Fitting an antibody to a charged site on an ASCH domain

This site poses a problem of mixed chemistry: charged side chains, costly to strip of water, lie among aromatic and aliphatic groups that favor burial. The target is an ASCH domain-containing protein, and the binder is an antibody Fv. Every structure here is computed, and every statement about binding comes from prediction rather than measurement.

Target sequence: MSTLHLTLKKQWFDMILSGVKTEEYRDIKPYYNLRLIGKEYDSVIFRNGYARDAPRLTIELKSIRFGTGKPEWGAEANKKYFVLYLGKIINTKNIDK

Starting design: VH: QVQLQESGAEVMKPGASVKISCKATGYSITLSFMEWMKQRPGGGLEYIGEILPDPDGTYYNEKFKGKATFTADTSSNTAYMQLSSLTSEDSAVYYCARFKDFYRYWGQGTTLTVSS VL: DIELTQSPATLSVTPGDSVSLSCRASQSIMFLLHWYQQKSHEPPRLLIKYGKMLQSGIPSRFSGSGSGTDFTLSINSVETEDFGMYFCGQAYSNPYTFGGGTKLEIK

A model of the two together, with the target as the first chain:
Amino acid sequence: MSTLHLTLKKQWFDMILSGVKTEEYRDIKPYYNLRLIGKEYDSVIFRNGYARDAPRLTIELKSIRFGTGKPEWGAEANKKYFVLYLGKIINTKNIDK
Amino acid sequence: QVQLQESGAEVMKPGASVKISCKATGYSITLSFMEWMKQRPGGGLEYIGEILPDPDGTYYNEKFKGKATFTADTSSNTAYMQLSSLTSEDSAVYYCARFKDFYRYWGQGTTLTVSS
Amino acid sequence: DIELTQSPATLSVTPGDSVSLSCRASQSIMFLLHWYQQKSHEPPRLLIKYGKMLQSGIPSRFSGSGSGTDFTLSINSVETEDFGMYFCGQAYSNPYTFGGGTKLEIK
Repeated sequence: MSTLHLTLKKQWFDMILSGVKTEEYRDIKPYYNLRLIGKEYDSVIFRNGYARDAPRLTIELKSIRFGTGKPEWGAEANKKYFVLYLGKIINTKNIDK
Repeated sequence: QVQLQESGAEVMKPGASVKISCKATGYSITLSFMEWMKQRPGGGLEYIGEILPDPDGTYYNEKFKGKATFTADTSSNTAYMQLSSLTSEDSAVYYCARFKDFYRYWGQGTTLTVSS
Repeated sequence: DIELTQSPATLSVTPGDSVSLSCRASQSIMFLLHWYQQKSHEPPRLLIKYGKMLQSGIPSRFSGSGSGTDFTLSINSVETEDFGMYFCGQAYSNPYTFGGGTKLEIK
């Protein structure tokens, strides 16, 4: 079982943590093509920042598809992305700030 | 290991409705899209649509709106497709498929025959 | 909707021949095309994903190439077990679509 590791800005991290935001978006670029296509991930760890003790949440990853995103969740209108469909939060760490 | 078991072949009269089941084992159906495809004898594949259970988000190919209805029962890990107002044009093999991460795993298919 | 046009519709060959099957998309789908083999009364079997990735258990005589709009499935030295239908399918956007198929048959 593989876990995808991604970093988020605080705004989007907090929205996923609260359950409001149920999708995350990544640009269709070689870096993400290599990491996302042909891989099978069951979950994602999102980090808010690069510190060793940065806030983290682990969440179910239901599917990765190409699609458009929701502007209220950080997507540009009519832009195609890797869309990560998220499930339930599995675990959290260092979020009590 | 993932397995999709569809319900058995059906013979139906025109005007009836039928409900085809797709039982998943090896994973929870709440964790990926379940898609449905139609294949008529000697023909190509047509995408009917999909459901992402819990909550039940659905997408229907416009061609099949009003014909197909998707549901899911998470307690039995089973997805369903109901076809209404059957005609001879509905005679086909129907596949369920798990769509995850840009690829599909297919069920064995359900043959539907609609005849008078 | 993204149309996938497969050609030829039928390809008649003798075992040992090498063949190429074409799939053309009506717009760019990047490399998000899969190739399937289908035998009578069976579900489709995935051969190649993402245009060129050979699936586990598929003989190395099968290969895929292309991206964007033009894709090719190649079979080097066709064997008797290879006869059947071949479909391409796109996983780029809804509604997902399939080609009409190429029948590979014995000459």

Numbering runs sequentially along each chain. Binder residues are labelled heavy or light; all others are the target's. Initially the heavy chain meets the strand bearing K62 and R65, while the light chain covers I37 and F66. Each mutant is compared with the baseline, the best design so far.

1. The predicted verdict on heavy L52->Q, light Y50->G and light Y92->R is much weaker binding. In CDR-H2, glutamine only grazes K62 and Y85, where leucine rested. Glycine leaves I37 and G38 without their CDR-L2 ring, and the CDR-L3 arginine keeps F66 but loses K80, a like charge. Reduced nonpolar cover is a plausible common cause.

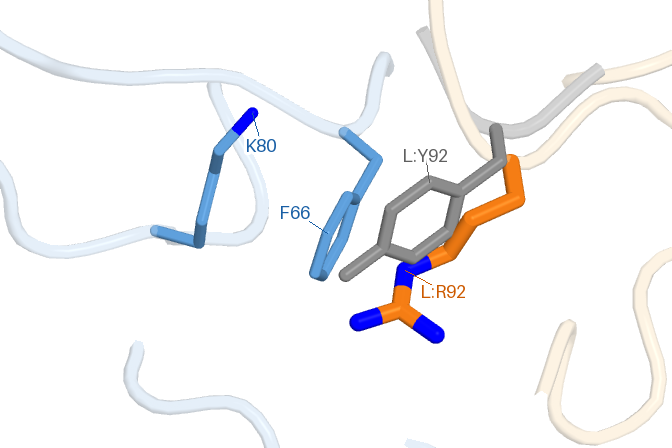
Light Y92->R beside target F66 and K80, with the old side chain gray, the new one orange and target residues blue. Here and below, any dashes link polar atoms that lie close in one sampled model; some don't hold up in repeat predictions, and the text doesn't count them.

2. With light L32->A, light Q55->E and light Y92->F in place, the binder is predicted to outperform the baseline. The CDR-L3 phenylalanine retains F66 and K80 and adds a hydrogen bond to K80 through its backbone. In CDR-L1, alanine still reaches F66, which light F31 now joins as light M30 withdraws. Light E55 makes no lasting contact. The loops may settle better around F66, though no edit is isolated. All three are carried forward.

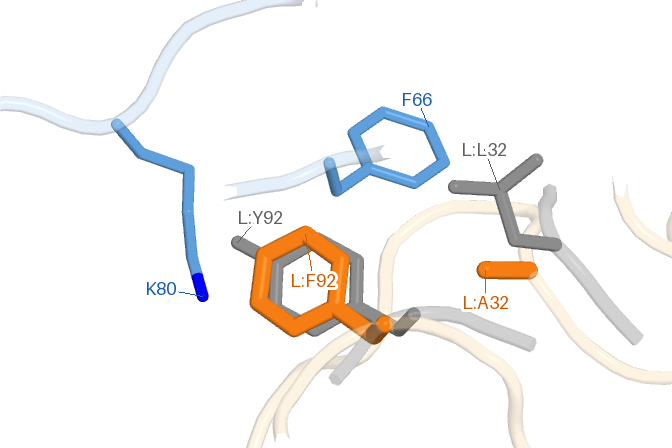
Light Y92->F and light L32->A beside target F66 and K80.

3. On this prediction, heavy T30->E, heavy K100->Y and light F92->Y would make binding weaker. The CDR-H3 lysine donates hydrogen bonds to the backbone of Y41, L61 and K62, whereas tyrosine merely brushes that region. The other edits preserve their contacts, so the likeliest cost is the ammonium group, which suits a cluster of carbonyl oxygens.

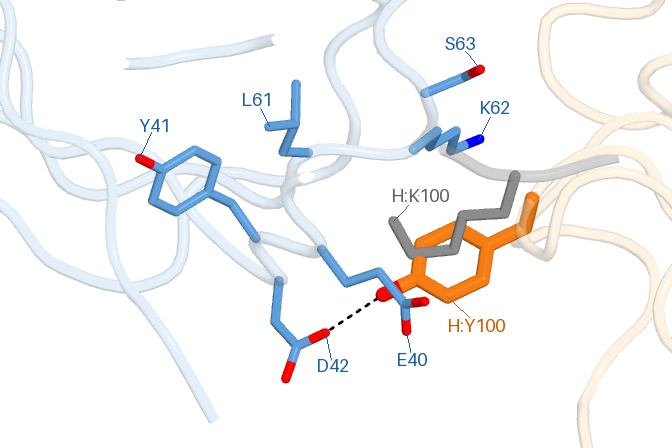
Heavy K100->Y near target Y41, L61 and K62.

4. Heavy F33->T, heavy Y103->F and light F31->D likely disfavor complex formation strongly. Threonine in CDR-H1 hydrogen-bonds to R65 but gives up the ring's packing against S63, R65 and Y85. Heavy F103 lacks the hydroxyl that bonded to E40, and light D31 largely abandons N33, I37 and F66. A new salt bridge from light K49 to E40 apparently cannot compensate.

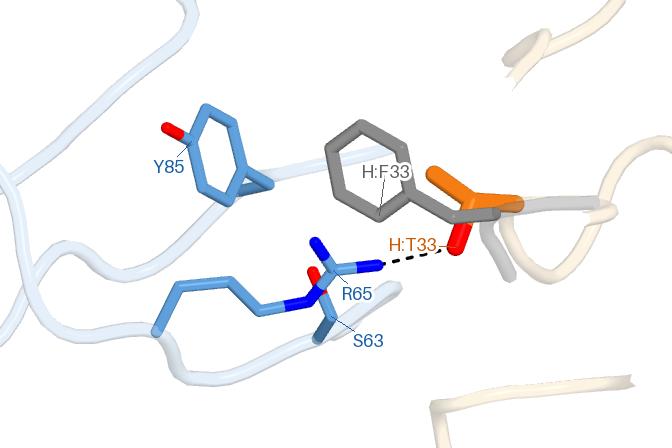
Heavy F33->T beside target S63, R65 and Y85.

5. The binder is altered by heavy F102->A, light Y50->A and light A91->T. Its predicted grip stays about as it was. Yet the CDR-H3 ring's contacts with I37, I64, R65, F66 and F82 vanish, light A50 scarcely reaches I37, and light T91 remains marginal at F66. The contacts do not explain this tolerance, which suggests that neither ring is indispensable. The baseline is retained.

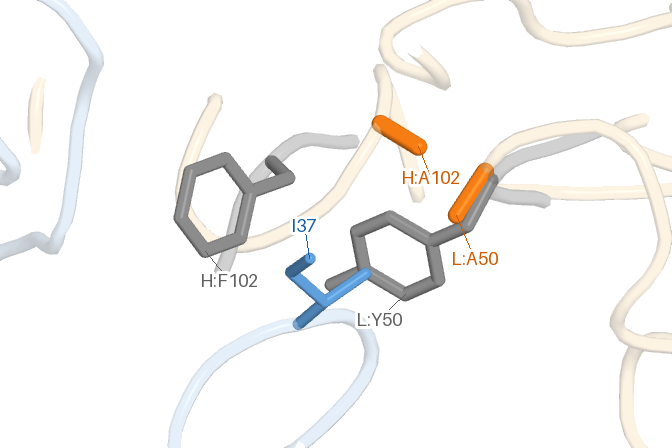
Heavy F102->A and light Y50->A near target I37, with the old binder laid onto the new pose.

6. The computed binding call for heavy D54->G, light F31->N and light F92->M is a loss. Glycine removes the CDR-H2 salt bridge to K88 and backbone bond to K62, although heavy D56 now pairs with K62. Asparagine retreats from the largely nonpolar patch under CDR-L1, and methionine holds F66 but releases K80. Any of these could contribute.

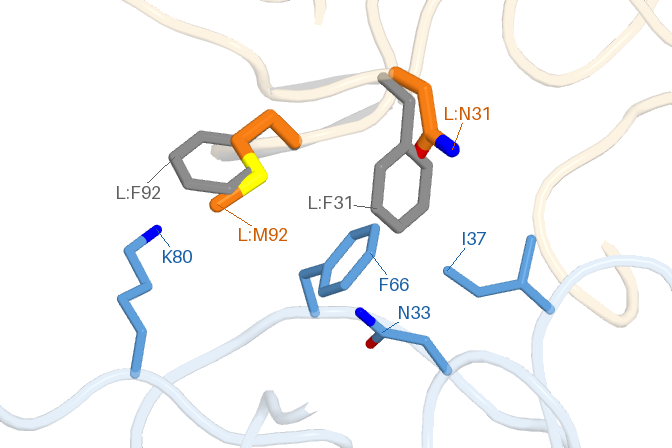
Light F31->N and light F92->M near target N33, I37, F66 and K80.

7. For heavy F33->L, light Y50->W and light S93->D, the modelled verdict is greatly worsened binding. Leucine keeps S63 and R65 but falls short of Y85. Tryptophan trades G38 for F66, and the CDR-L3 aspartate forms a salt bridge with K80. Since that pairing looks favorable, suspicion falls on the missing heavy-chain ring or the bulkier indole.

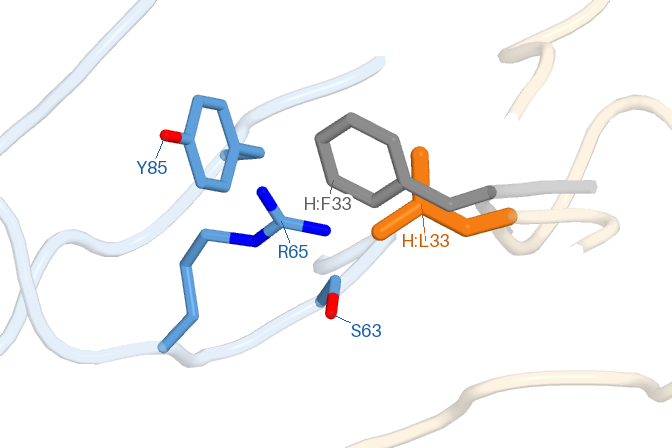
Heavy F33->L beside target S63, R65 and Y85.

8. Carrying heavy F33->M, heavy D54->N and heavy D101->T, the binder is expected to underperform the baseline. Methionine reaches R65 and Y85 but not S63. Asparagine preserves the backbone bond to K62 while lacking the charge to pair with K88. Threonine adds CDR-H3 contact with I64, seemingly too little to replace a flat ring and an ion pair.

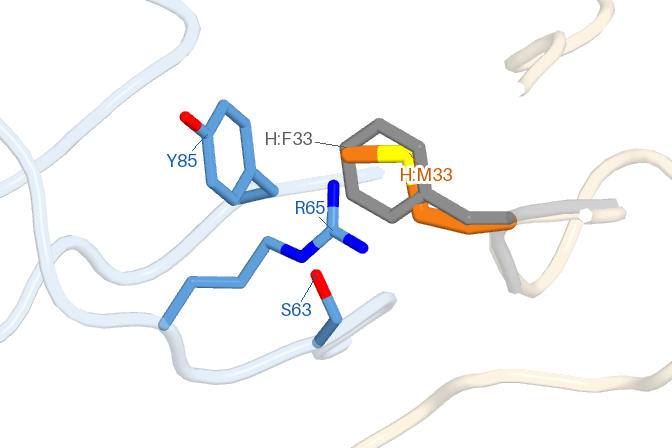
Heavy F33->M beside target S63, R65 and Y85.

9. By this prediction, heavy L31->D, heavy L52->M and heavy F99->E would leave binding about the same. The CDR-H3 glutamate replaces packing against R65 with a salt bridge and hydrogen-bonds to S63. However, the CDR-H1 aspartate sits near the like charge of E60, and methionine keeps K62 but loses Y85. Gains and costs may cancel, and the baseline stands.

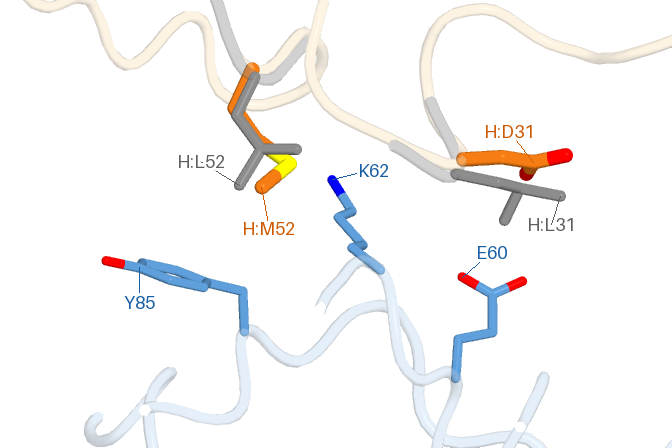
Heavy L52->M and heavy L31->D near target E60, K62 and Y85.

10. Heavy S32->D, heavy F102->W and light Y50->D probably disfavor complex formation. Tryptophan meets the same residues as phenylalanine, and heavy D32 stays peripheral to K62. Light D50 offers a carboxylate to I37 and G38, which cannot neutralize it. Because alanine was tolerated there in mutant 5, the charge is more suspect than the missing ring. Heavy K100 also loses its bond to L61.

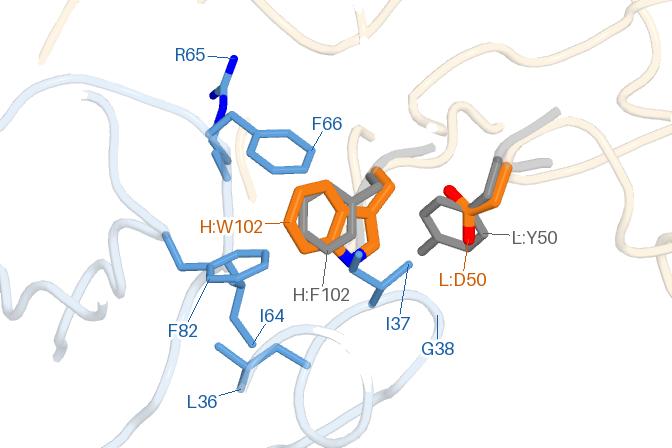
Heavy F102->W and light Y50->D near target I37, G38, F66 and F82.

11. The binder receives heavy F33->Q, heavy P53->A and light Y96->H. Its modelled grip is thereby loosened. Glutamine hydrogen-bonds to S63 and lies against R65, but leaves Y85. Alanine loses the CDR-H2 backbone bond to K62, perhaps because proline shaped the loop. In CDR-L3, histidine exchanges packing against R65 for a hydrogen bond. Polar bonds here seem poor substitutes for aromatic cover.

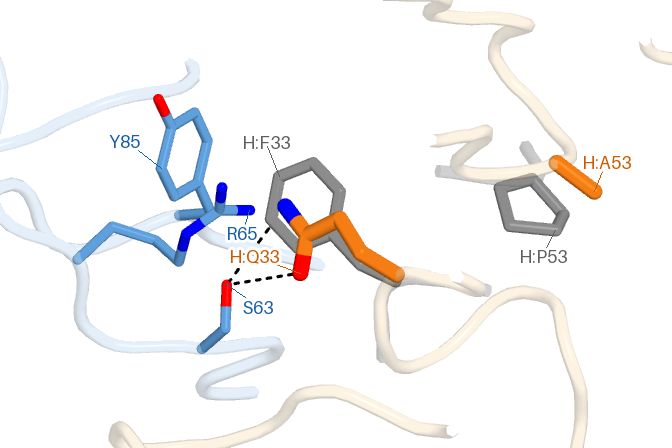
Heavy F33->Q and heavy P53->A near target S63, R65 and Y85.

12. The predicted call for heavy L31->S, light A91->I and light S93->D is a gain. Isoleucine turns a glancing CDR-L3 contact into packing against F66, aspartate pairs with K80, and serine withdraws a nonpolar group from E60. Heavy K100 gains a salt bridge to D42, and heavy F102 shifts toward E40. Better fit and charge pairing plausibly cooperate, though the same aspartate did not rescue mutant 7. All three edits enter the baseline.

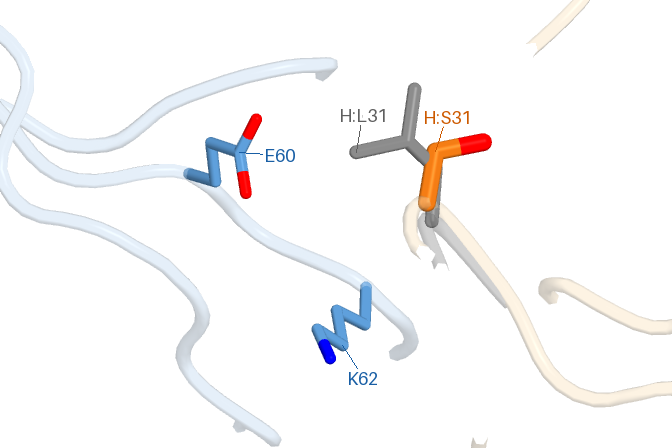
Heavy L31->S near target E60 and K62.

13. The computed verdict on heavy D54->A, heavy D101->N and light M30->L is worsened binding. Alanine keeps the backbone bond to K62 but forfeits the K88 salt bridge, as every replacement here does. Asparagine bonds to the backbone of Y41 and I64, while heavy K100 loses Y41 and heavy R104 loses its salt bridge to E40. Light L30 still meets I28. The lost ion pairs probably outweigh the new bonds.

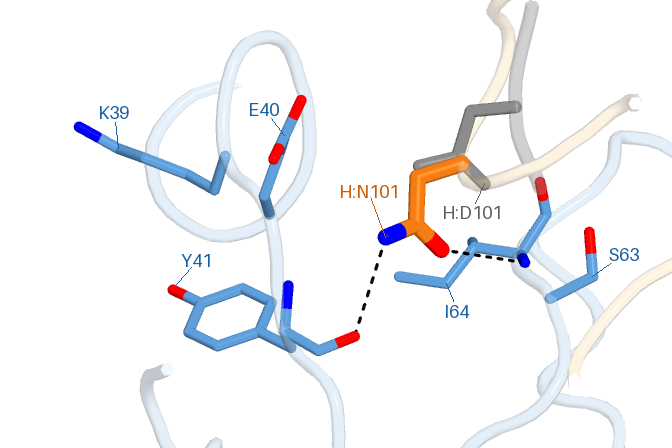
Heavy D101->N near target E40, Y41 and I64.

14. With heavy F33->L, heavy F99->Y and light I91->L, the binder is predicted to fall far below the baseline. Heavy L33 retains only R65, and light L91, branched differently from isoleucine, hardly reaches F66. Tyrosine adds a bond to the I64 backbone, but the CDR-H3 salt bridges to D42 and E40 disappear. Poorer fit at both leucines may unsettle the interface.

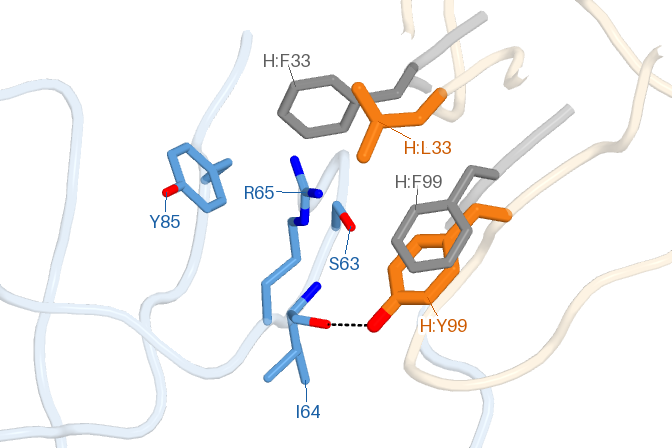
Heavy F33->L and heavy F99->Y near target S63, I64, R65 and Y85.

15. As modelled, heavy L52->K, heavy K100->R and light Y96->F would weaken binding. The new lysine brings positive charge close to K62. Arginine preserves the links to Y41, L61 and D42 but loses a backbone bond to S63. Phenylalanine still lies against R65, without the hydroxyl that bonded to it in this baseline. Repulsion and lost hydrogen bonds are both credible causes.

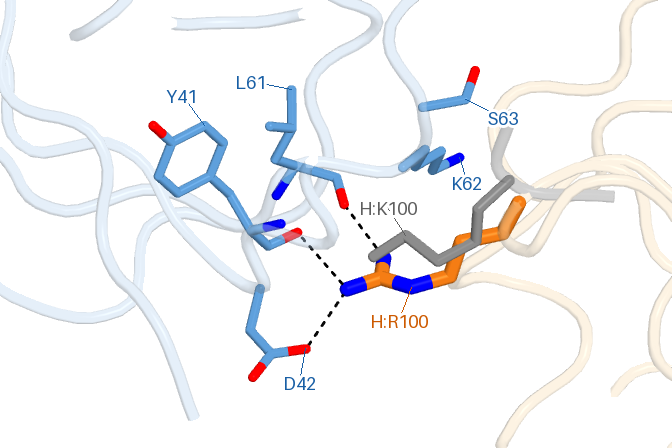
Heavy K100->R near target Y41, D42, L61 and S63.

16. Heavy S32->N, heavy R104->L and light F31->M are expected to disfavor complex formation. Asparagine gains a bond to the K62 backbone, while heavy P53 loses its bond to that residue. Leucine cannot maintain the CDR-H3 salt bridge to E40. Methionine keeps I37 but not N33 or F66, suggesting that this patch needs a ring's breadth as well as nonpolar character.

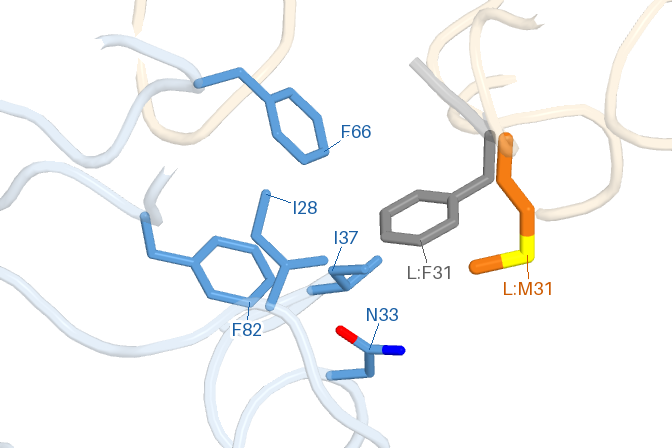
Light F31->M near target N33, I37 and F66.

17. The binder is changed by heavy S32->Y, heavy F102->N and light Y96->Q. Its predicted grip is greatly loosened. Heavy Y32 only skims D42 and K62, asparagine leaves E40, and glutamine loses both the packing and the hydrogen bond at R65. Since an earlier baseline tolerated removal of the heavy F102 ring, uncovering R65 is the more persuasive explanation.

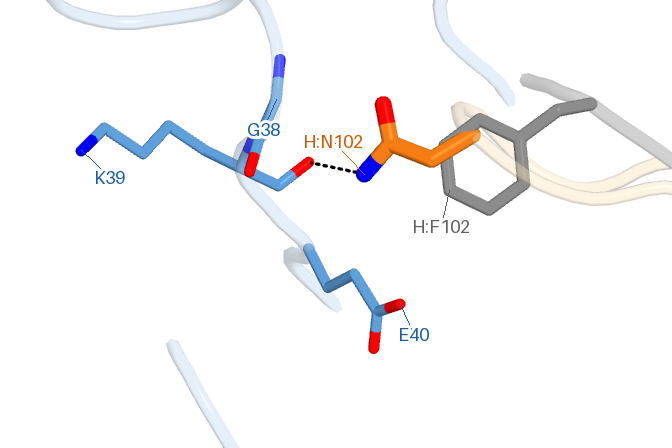
Heavy F102->N near target G38, K39 and E40.

18. The modelled call for heavy F33->I, heavy F102->R and light Y96->P is a large loss. Isoleucine makes only slight contact with S63 and R65, proline makes none that lasts, and arginine forms no salt bridge with nearby E40. CDR-H2 backbone bonds to K62 also lapse. Removing both the heavy F33 and light Y96 rings probably dismantles the seat for R65.

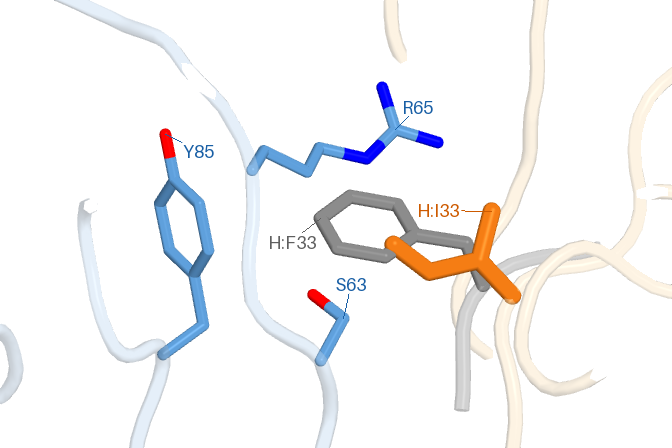
Heavy F33->I beside target S63, R65 and Y85.

The best design is mutant 12, predicted to bind far better than the start, with a confidently modelled interface. It combines heavy L31->S with light L32->A, light Q55->E, light A91->I, light Y92->F and light S93->D.

Final design: VH: QVQLQESGAEVMKPGASVKISCKATGYSITSSFMEWMKQRPGGGLEYIGEILPDPDGTYYNEKFKGKATFTADTSSNTAYMQLSSLTSEDSAVYYCARFKDFYRYWGQGTTLTVSS VL: DIELTQSPATLSVTPGDSVSLSCRASQSIMFALHWYQQKSHEPPRLLIKYGKMLESGIPSRFSGSGSGTDFTLSINSVETEDFGMYFCGQIFDNPYTFGGGTKLEIK

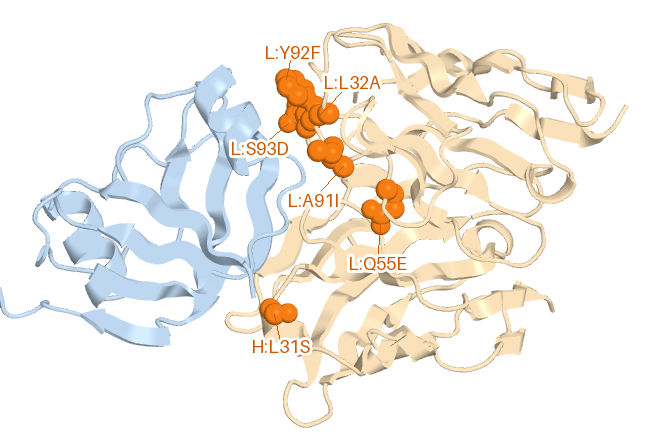
The whole final complex, with the target pale blue, the binder pale orange and side chains that differ from the start as orange spheres.

The predictions favor the following arrangement, with the caution that no edit is tested alone. Target R65 is best served by the acids heavy E35 and heavy E50 together with the rings of heavy F33 and light Y96; every mutant replacing either ring fares worse. The surface around I37 and F66 favors aromatic light F31 and light F92, with branched light I91 and small light A32. Heavy K100 supplies an ammonium group to backbone carbonyls and D42, while heavy D54, heavy R104 and light D93 offer opposite charges to K88, E40 and K80. Heavy F102 and light Y50 appear more dispensable, at least when replaced by alanine.

The predictions argue against placing acids beside I37, positive charge beside K62, or smaller and more polar groups in place of the rings at heavy 33, light 31 and light 96, even when a new hydrogen bond results.